User: The target is a phosphatase.

Target sequence: MIKTIKGDLVKISDETSLFDVYIHGANCQSVMGAGVAAQIARRFPMVYKVDKESKLTPRQKLGKYTSCNFKNSVKHRIHFVNAYTQFTVGMGVQVDYMAIKDSFEAIRTTFGGCKLRFAMPMIGAGLGGGDWTKIKGIAEEVFKHEDMTVIEYDQKL

Starting nanobody, numbered sequentially: QVQLQESGGGLVQAGGSLRLSCAASERADSLFLVGWFRQGPGKEREFAAAIIWFSGRTYYADSVKGRFTISRDNDKNTVYLQMNSLKPDDTAVYYCAADKSYVYGRYKEEELYSYWGQGTQVTVSS

Predicted complex (target, then binder):
Amino acid sequence: MIKTIKGDLVKISDETSLFDVYIHGANCQSVMGAGVAAQIARRFPMVYKVDKESKLTPRQKLGKYTSCNFKNSVKHRIHFVNAYTQFTVGMGVQVDYMAIKDSFEAIRTTFGGCKLRFAMPMIGAGLGGGDWTKIKGIAEEVFKHEDMTVIEYDQKL
Amino acid sequence: QVQLQESGGGLVQAGGSLRLSCAASERADSLFLVGWFRQGPGKEREFAAAIIWFSGRTYYADSVKGRFTISRDNDKNTVYLQMNSLKPDDTAVYYCAADKSYVYGRYKEEELYSYWGQGTQVTVSS
């Protein structure tokens, strides 16, 4: 159902035509200063821009998403999605599992059933402090009829 | 830049039908959200309908639900608004609007649409 590959999501999204929709976990405070989020903001500033300019309050973001689309370096049109899976940043467990489920369902509602290839990192497992087995289980249920790939960061790359 | 051109407006009797068209310039595949707004005499501009370009998912204002249908033709880079069972209250200038981004659930807010057509007049006589 969900395939896992090793790689660098930011490089894959910019330099290949392997996937059509890239989902990353975002906080509701428009902070993209660390981890994969910082790399996304640096490489694709329009993804940060749509988050920052959304006119949603932080509470209104939780369990929702914002998105934009653009052609990457190989002229492939991709959609990049800020899934609001945690309210704030900080130490310890910051992910909100209901928000993960709600944001994934909102994304599937919009992008599902269109033969699009989805990719995401291990959302919520790193700095978000979440249980990846549980988060993967949520993703497997919500995206069960979709082509979803998890890109696990590989430090060797 | 995306450019939008509406057509199909005109005069129609109450109970009648019109179909509006919104032709997008050569970059329609970059659009995510396309909508129709309308401004009646002495009123503020209001949301009527929207469609997500690549999927065809649609949204409607309560005042037009069941009577208006928004659709798109990928090959012609065109969005349509089929308006049936027209009422005098539907008299307005109808504007096509679009944006390349999307804030989930926020399709009614005109400030989130970056591209606008010039408008086409629809007049419904009794």

Model: All structures and binding effects here are computed, and however believable, none is measured.

User: What does mutating the binder's leucine 112 to glutamine do?

Model: It brings a predicted gain and becomes the current lead. In CDR3, Leu112 rests against target Lys55, whereas Gln112 has no steady contact. A polar side chain may suit this spot better, though the contacts don't explain the gain.

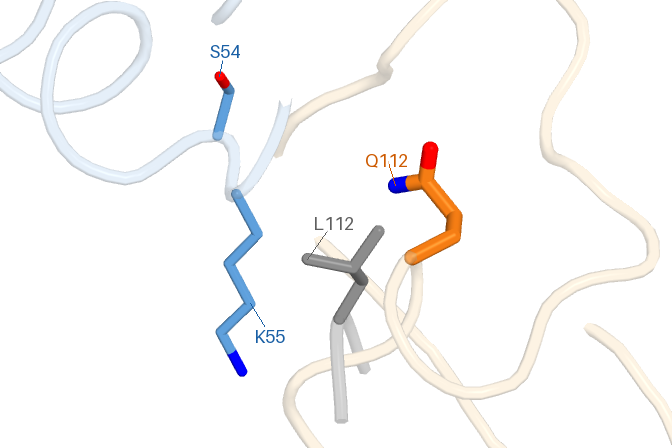
Leucine 112 to glutamine near target Ser54 and Lys55, with the old side chain gray, the new orange and target residues blue. The close-ups each come from a single predicted structure, whose polar contacts are dashed; the text follows the consensus of the predictions, so the two can differ.

User: What about arginine 57 to serine with tyrosine 102 to phenylalanine?

Model: The pair is predicted to bind far worse. In CDR2, Arg57 hydrogen-bonds to the backbone of target Thr109 and Thr110, probably beyond serine's reach. In CDR3, Phe102 still touches target Tyr65 and adds Thr110, but loses the backbone bond to Ser67. Either mutation could be responsible.

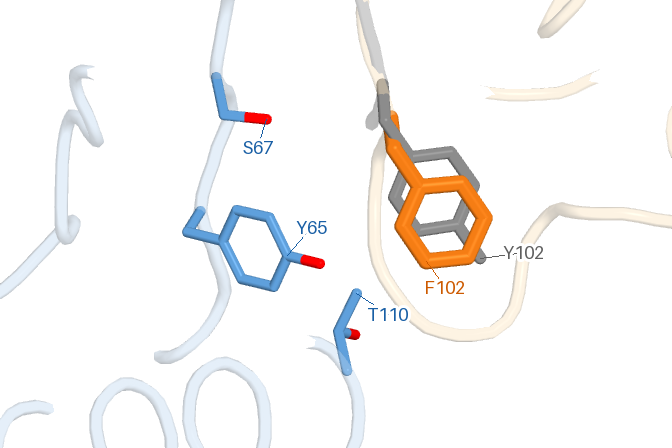
Tyrosine 102 to phenylalanine, with target Tyr65, Ser67 and Thr110.

User: And phenylalanine 32 to tyrosine?

Model: That gives a large predicted loss. Phe32, in CDR1, nestles against target His79, Thr110 and Phe111. Tyr32 keeps only Phe111 of these, moving toward Cys68 and hydrogen-bonding to Ser67. Binder Phe54, Arg57 and Lys100 also lose contacts, suggesting the hydroxyl disturbs a snug fit.

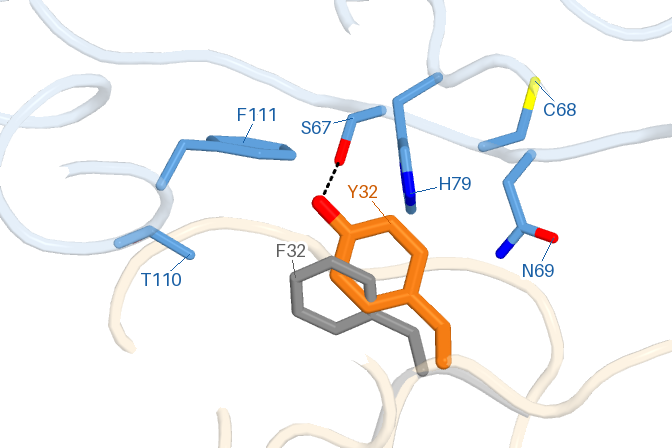
Phenylalanine 32 to tyrosine, with target Ser67, His79, Thr110 and Phe111.

User: How does tyrosine 102 to phenylalanine fare alone?

Model: It is expected to be a weaker binder. The contacts with target Tyr65 and Ser67 survive, though binder Phe54 leaves target Cys114. Tyrosine's hydroxyl seems to help, for no evident reason. This milder loss suggests that removing Arg57 contributes to the earlier one.

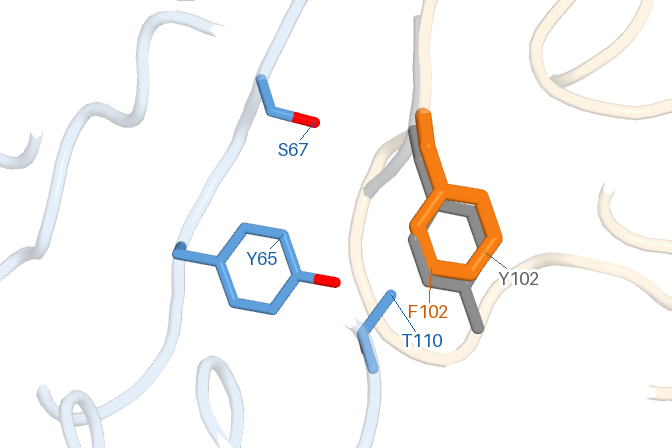
Tyrosine 102 to phenylalanine, beside target Tyr65, Ser67 and Thr110.

User: Aspartate 29 to glutamate?

Model: Predicted binding is about the same. Asp29, in CDR1, forms a salt bridge with target Arg77, while the longer Glu29 only grazes Arg77 and Asn69. That bridge appears dispensable.

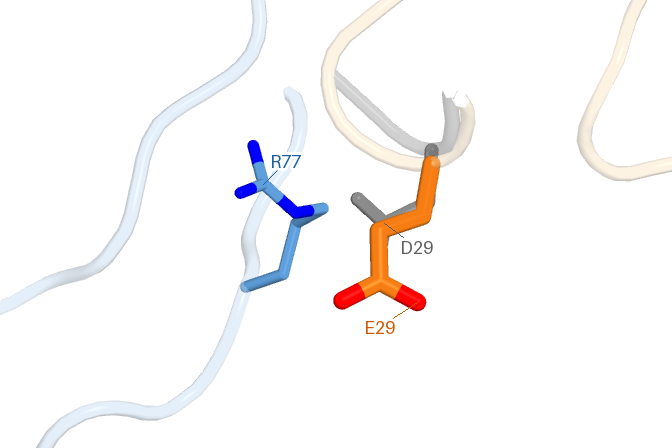
Aspartate 29 to glutamate, with target Arg77.

User: What if a round changes both tyrosine 102 and tyrosine 104 to leucine?

Model: The predicted loss is large. These CDR3 tyrosines pair their backbones with a target strand at Ser67 and Tyr65, while their rings cover Tyr65. With leucines, the binder cannot be placed reliably, so the new contacts are uncertain.

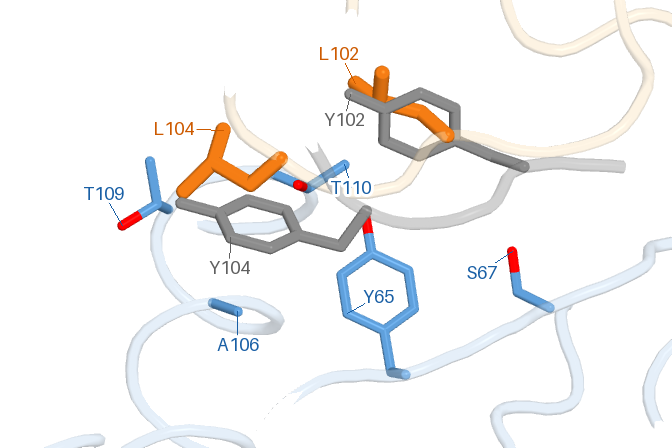
Tyrosines 102 and 104 to leucine, with target Tyr65, Ser67 and Ala106.

User: Tyrosine 102 to arginine?

Model: This is predicted to bind worse. Arg102 preserves the packing on target Tyr65 and the backbone bond to Ser67, but binder Ser101 loses target Cys68. A flexible, charged chain may support the loop less well than tyrosine.

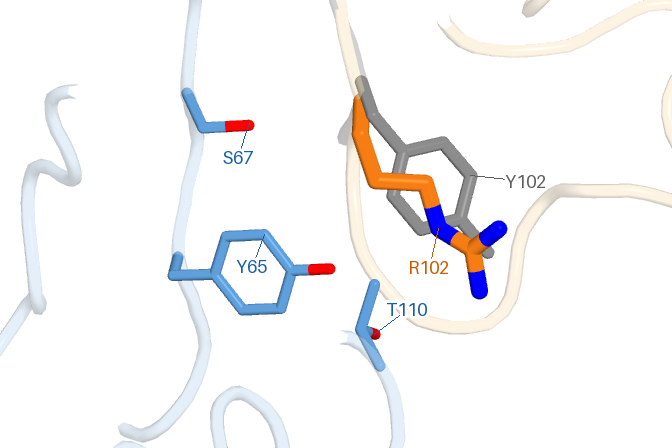
Tyrosine 102 to arginine, with target Tyr65, Ser67 and Thr110.

User: Valine 103 to threonine, with arginine 106 to leucine?

Model: Together these CDR3 mutations give a predicted gain and become the current lead. Thr103 retains valine's contacts with target Leu56 and Thr66 but drops Ser54, and binder Arg57 loses its bond to target Thr110. Leu106 meets target Leu56 as arginine does, plausibly a better hydrophobic match, but neither mutation is tested alone.

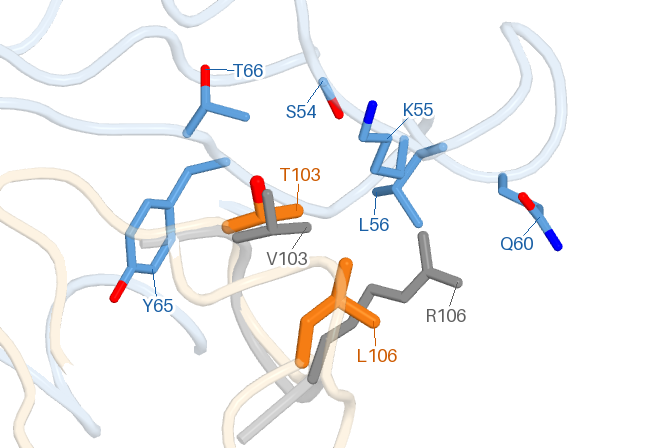
Valine 103 to threonine and arginine 106 to leucine, with target Ser54, Leu56 and Thr66.

User: Lysine 100 to isoleucine, with tyrosine 107 to leucine?

Model: The result is expected to be a stronger binder and becomes the current lead. Ile100 keeps lysine's backbone bond to target Asn69, and position 107 has no lasting contact either way. Binder Arg57 gains bonds to the backbone of target Thr110 and Gly112, so these CDR3 mutations may act indirectly.

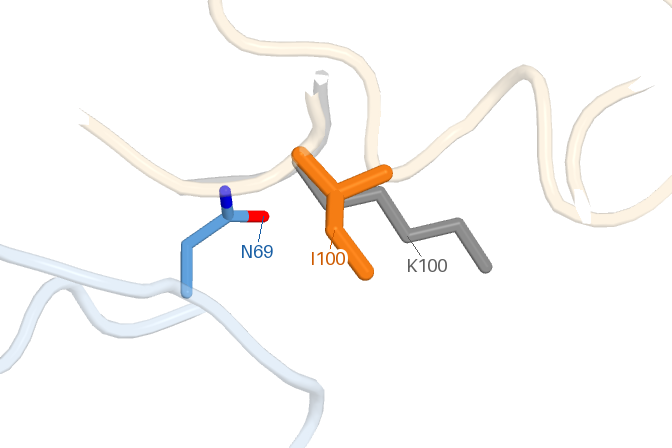
Lysine 100 to isoleucine, with target Asn69.

User: Aspartate 29 to glycine, with tyrosine 104 to isoleucine?

Model: Binding is predicted to be far worse. Gly29 trades the salt bridge with target Arg77 for a backbone bond. Ile104 still meets target Lys64 and Tyr65 but misses Ala106. Shorter reach at 104 or a looser CDR1 could be the cause.

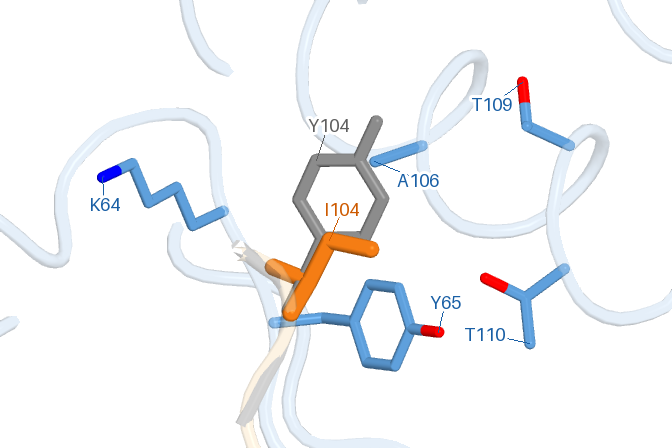
Tyrosine 104 to isoleucine, with target Lys64, Tyr65 and Ala106.

User: Serine 101 to threonine, with tyrosine 104 to glutamine?

Model: Little changes in predicted binding, so the current lead stays. Thr101, like serine, lies against target Val50 and Cys68. Gln104 keeps tyrosine's contacts with target Lys64, Tyr65 and Ala106, including the backbone bond, suggesting reach matters more here than a ring.

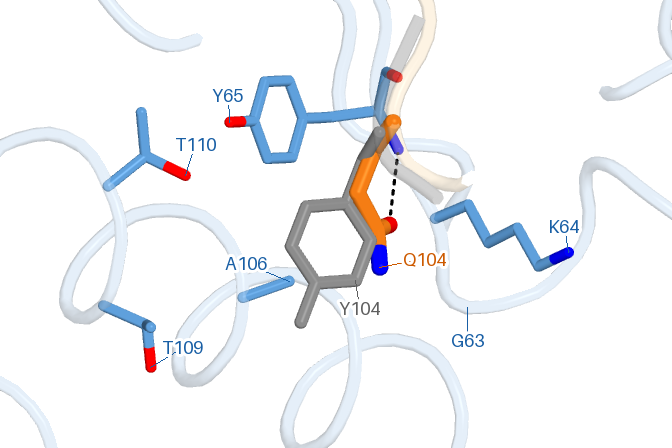
Tyrosine 104 to glutamine, with target Lys64, Tyr65 and Ala106.

User: Isoleucine 100 to histidine, with serine 101 to valine?

Model: The pair is expected to bind about equally well. His100 keeps the bond to target Asn69, which uses the binder's backbone and so needs no particular side chain. Val101 takes serine's place against target Val50 and Cys68.

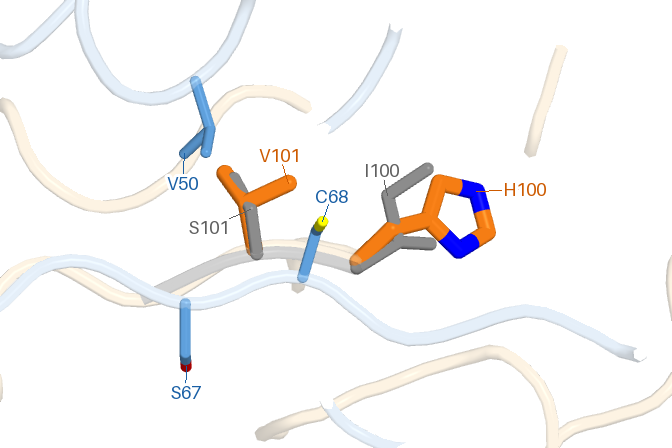
Isoleucine 100 to histidine and serine 101 to valine, with target Val50, Ser67 and Cys68.

User: Tyrosine 104 to leucine, with leucine 106 to glycine?

Model: A large predicted loss follows. Leu104 abandons target Lys64, Tyr65 and Ala106 for Lys55 and Leu56, while Gly106 lets go of Leu56. Binder Phe32, Phe54 and Ser101 also shed contacts, suggesting a shifted pose that either mutation might cause.

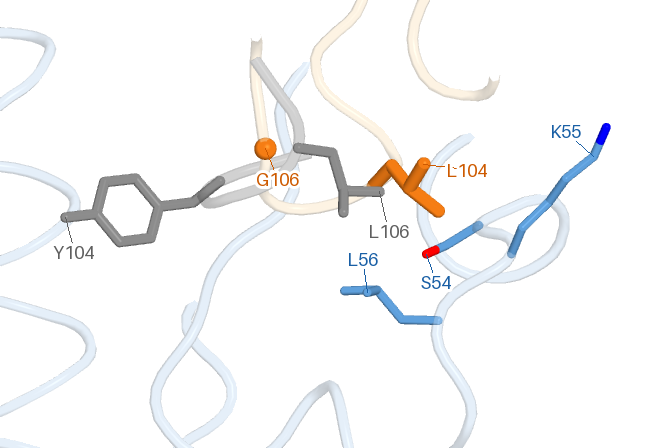
Tyrosine 104 to leucine and leucine 106 to glycine near target Ser54, Lys55 and Leu56, with the old binder overlaid on the new pose.

User: Serine 30 to aspartate?

Model: It is predicted to be roughly neutral. This CDR1 position keeps its backbone bond to target Asn69, and its hydrogen bond to Arg77 becomes a salt bridge. Binder Asp29 loses its own bridge to that arginine, so the effects probably cancel.

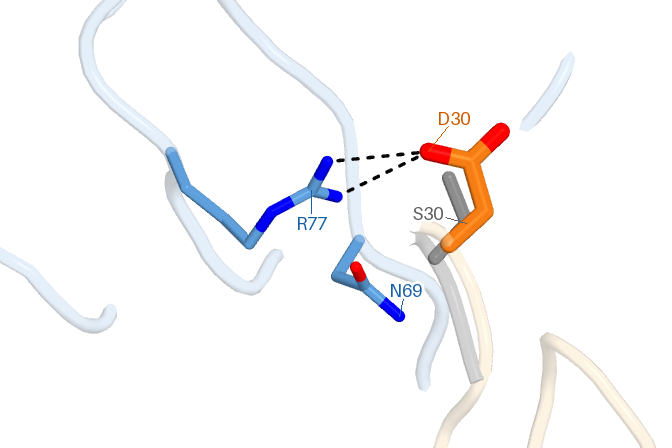
Serine 30 to aspartate, with target Asn69 and Arg77.

User: Arginine 57 to lysine?

Model: Predicted binding holds about level. Lys57 bonds to the backbone of target Thr109, Thr110 and Gly112 just as arginine does. Either long, positive side chain seems to suit the carbonyls at this helix end.

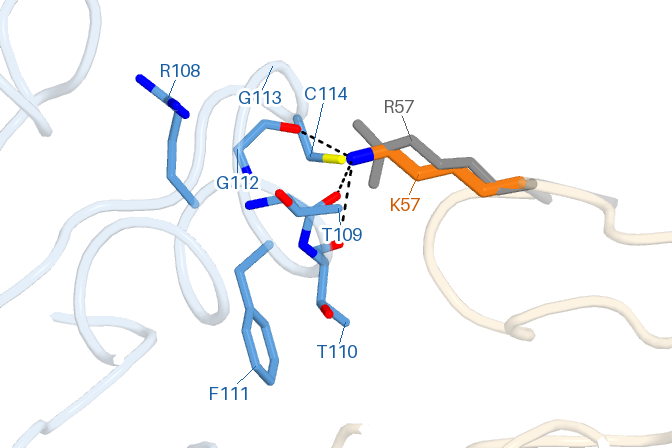
Arginine 57 to lysine, with target Thr109, Thr110 and Gly112.

User: Phenylalanine 32 to histidine?

Model: This is expected to be a much weaker binder. His32 keeps target Phe111 but loses His79 and Thr110, and binder Phe54 slips off target Cys114. A new salt bridge from binder Asp29 to target Lys71 doesn't compensate. The smaller, polar ring probably fits this largely hydrophobic patch poorly.

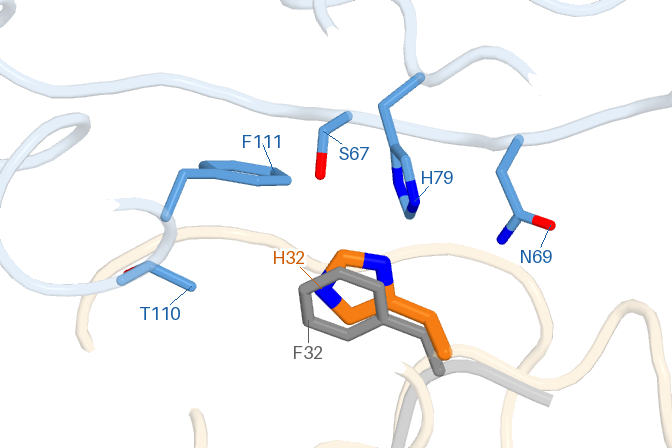
Phenylalanine 32 to histidine, with target His79, Thr110 and Phe111.

User: And phenylalanine 32 to tyrosine on the current lead?

Model: Again the predicted loss is large. Tyr32 leaves target His79, Thr110 and Phe111 for Ser67 and Cys68, while binder Phe54, Ile100 and Ser101 lose contacts. Its hydrogen bond to target Ser67 seems a poor exchange for that packing.

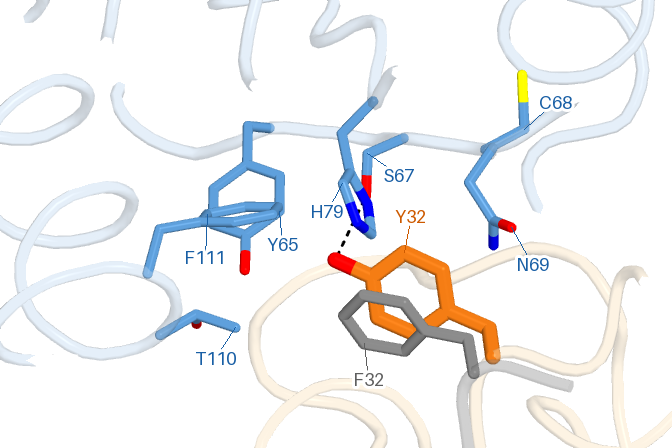
Phenylalanine 32 to tyrosine, with target Ser67, Cys68, His79 and Phe111.

User: Which design is best overall, and what does this target want?

Model: The best carries Ile100, Thr103, Leu106, Leu107 and Gln112. It is predicted to bind far better than the start, with a confidently modelled interface.

Its sequence: QVQLQESGGGLVQAGGSLRLSCAASERADSLFLVGWFRQGPGKEREFAAAIIWFSGRTYYADSVKGRFTISRDNDKNTVYLQMNSLKPDDTAVYYCAADISYTYGLLKEEEQYSYWGQGTQVTVSS

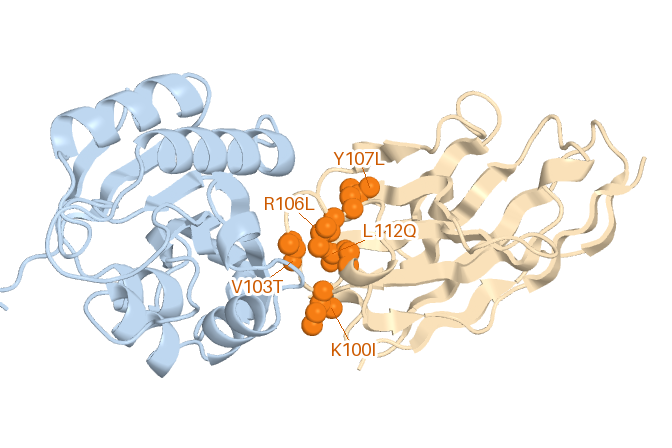
The final complex, target pale blue and binder pale orange, with mutated side chains as orange spheres.

The predictions favor binder Phe32 against target His79, Thr110 and Phe111, alongside the untested Phe54, and arginine or lysine at 57 to reach the backbone around target Thr110. They favor CDR3 pairing with the target strand at Tyr65 and Ser67, using tyrosine at 102 and a side chain at 104 that reaches target Ala106, such as tyrosine or glutamine. Binder Thr103 with Leu106 suits target Leu56. Binder positions 29, 30, 100 and 101 accept some variation.

The predictions argue against polar rings at 32 and against replacing Tyr102. Serine at 57, leucine or isoleucine at 104, and glycine at 29 or 106 also look risky, though each appears only alongside another mutation.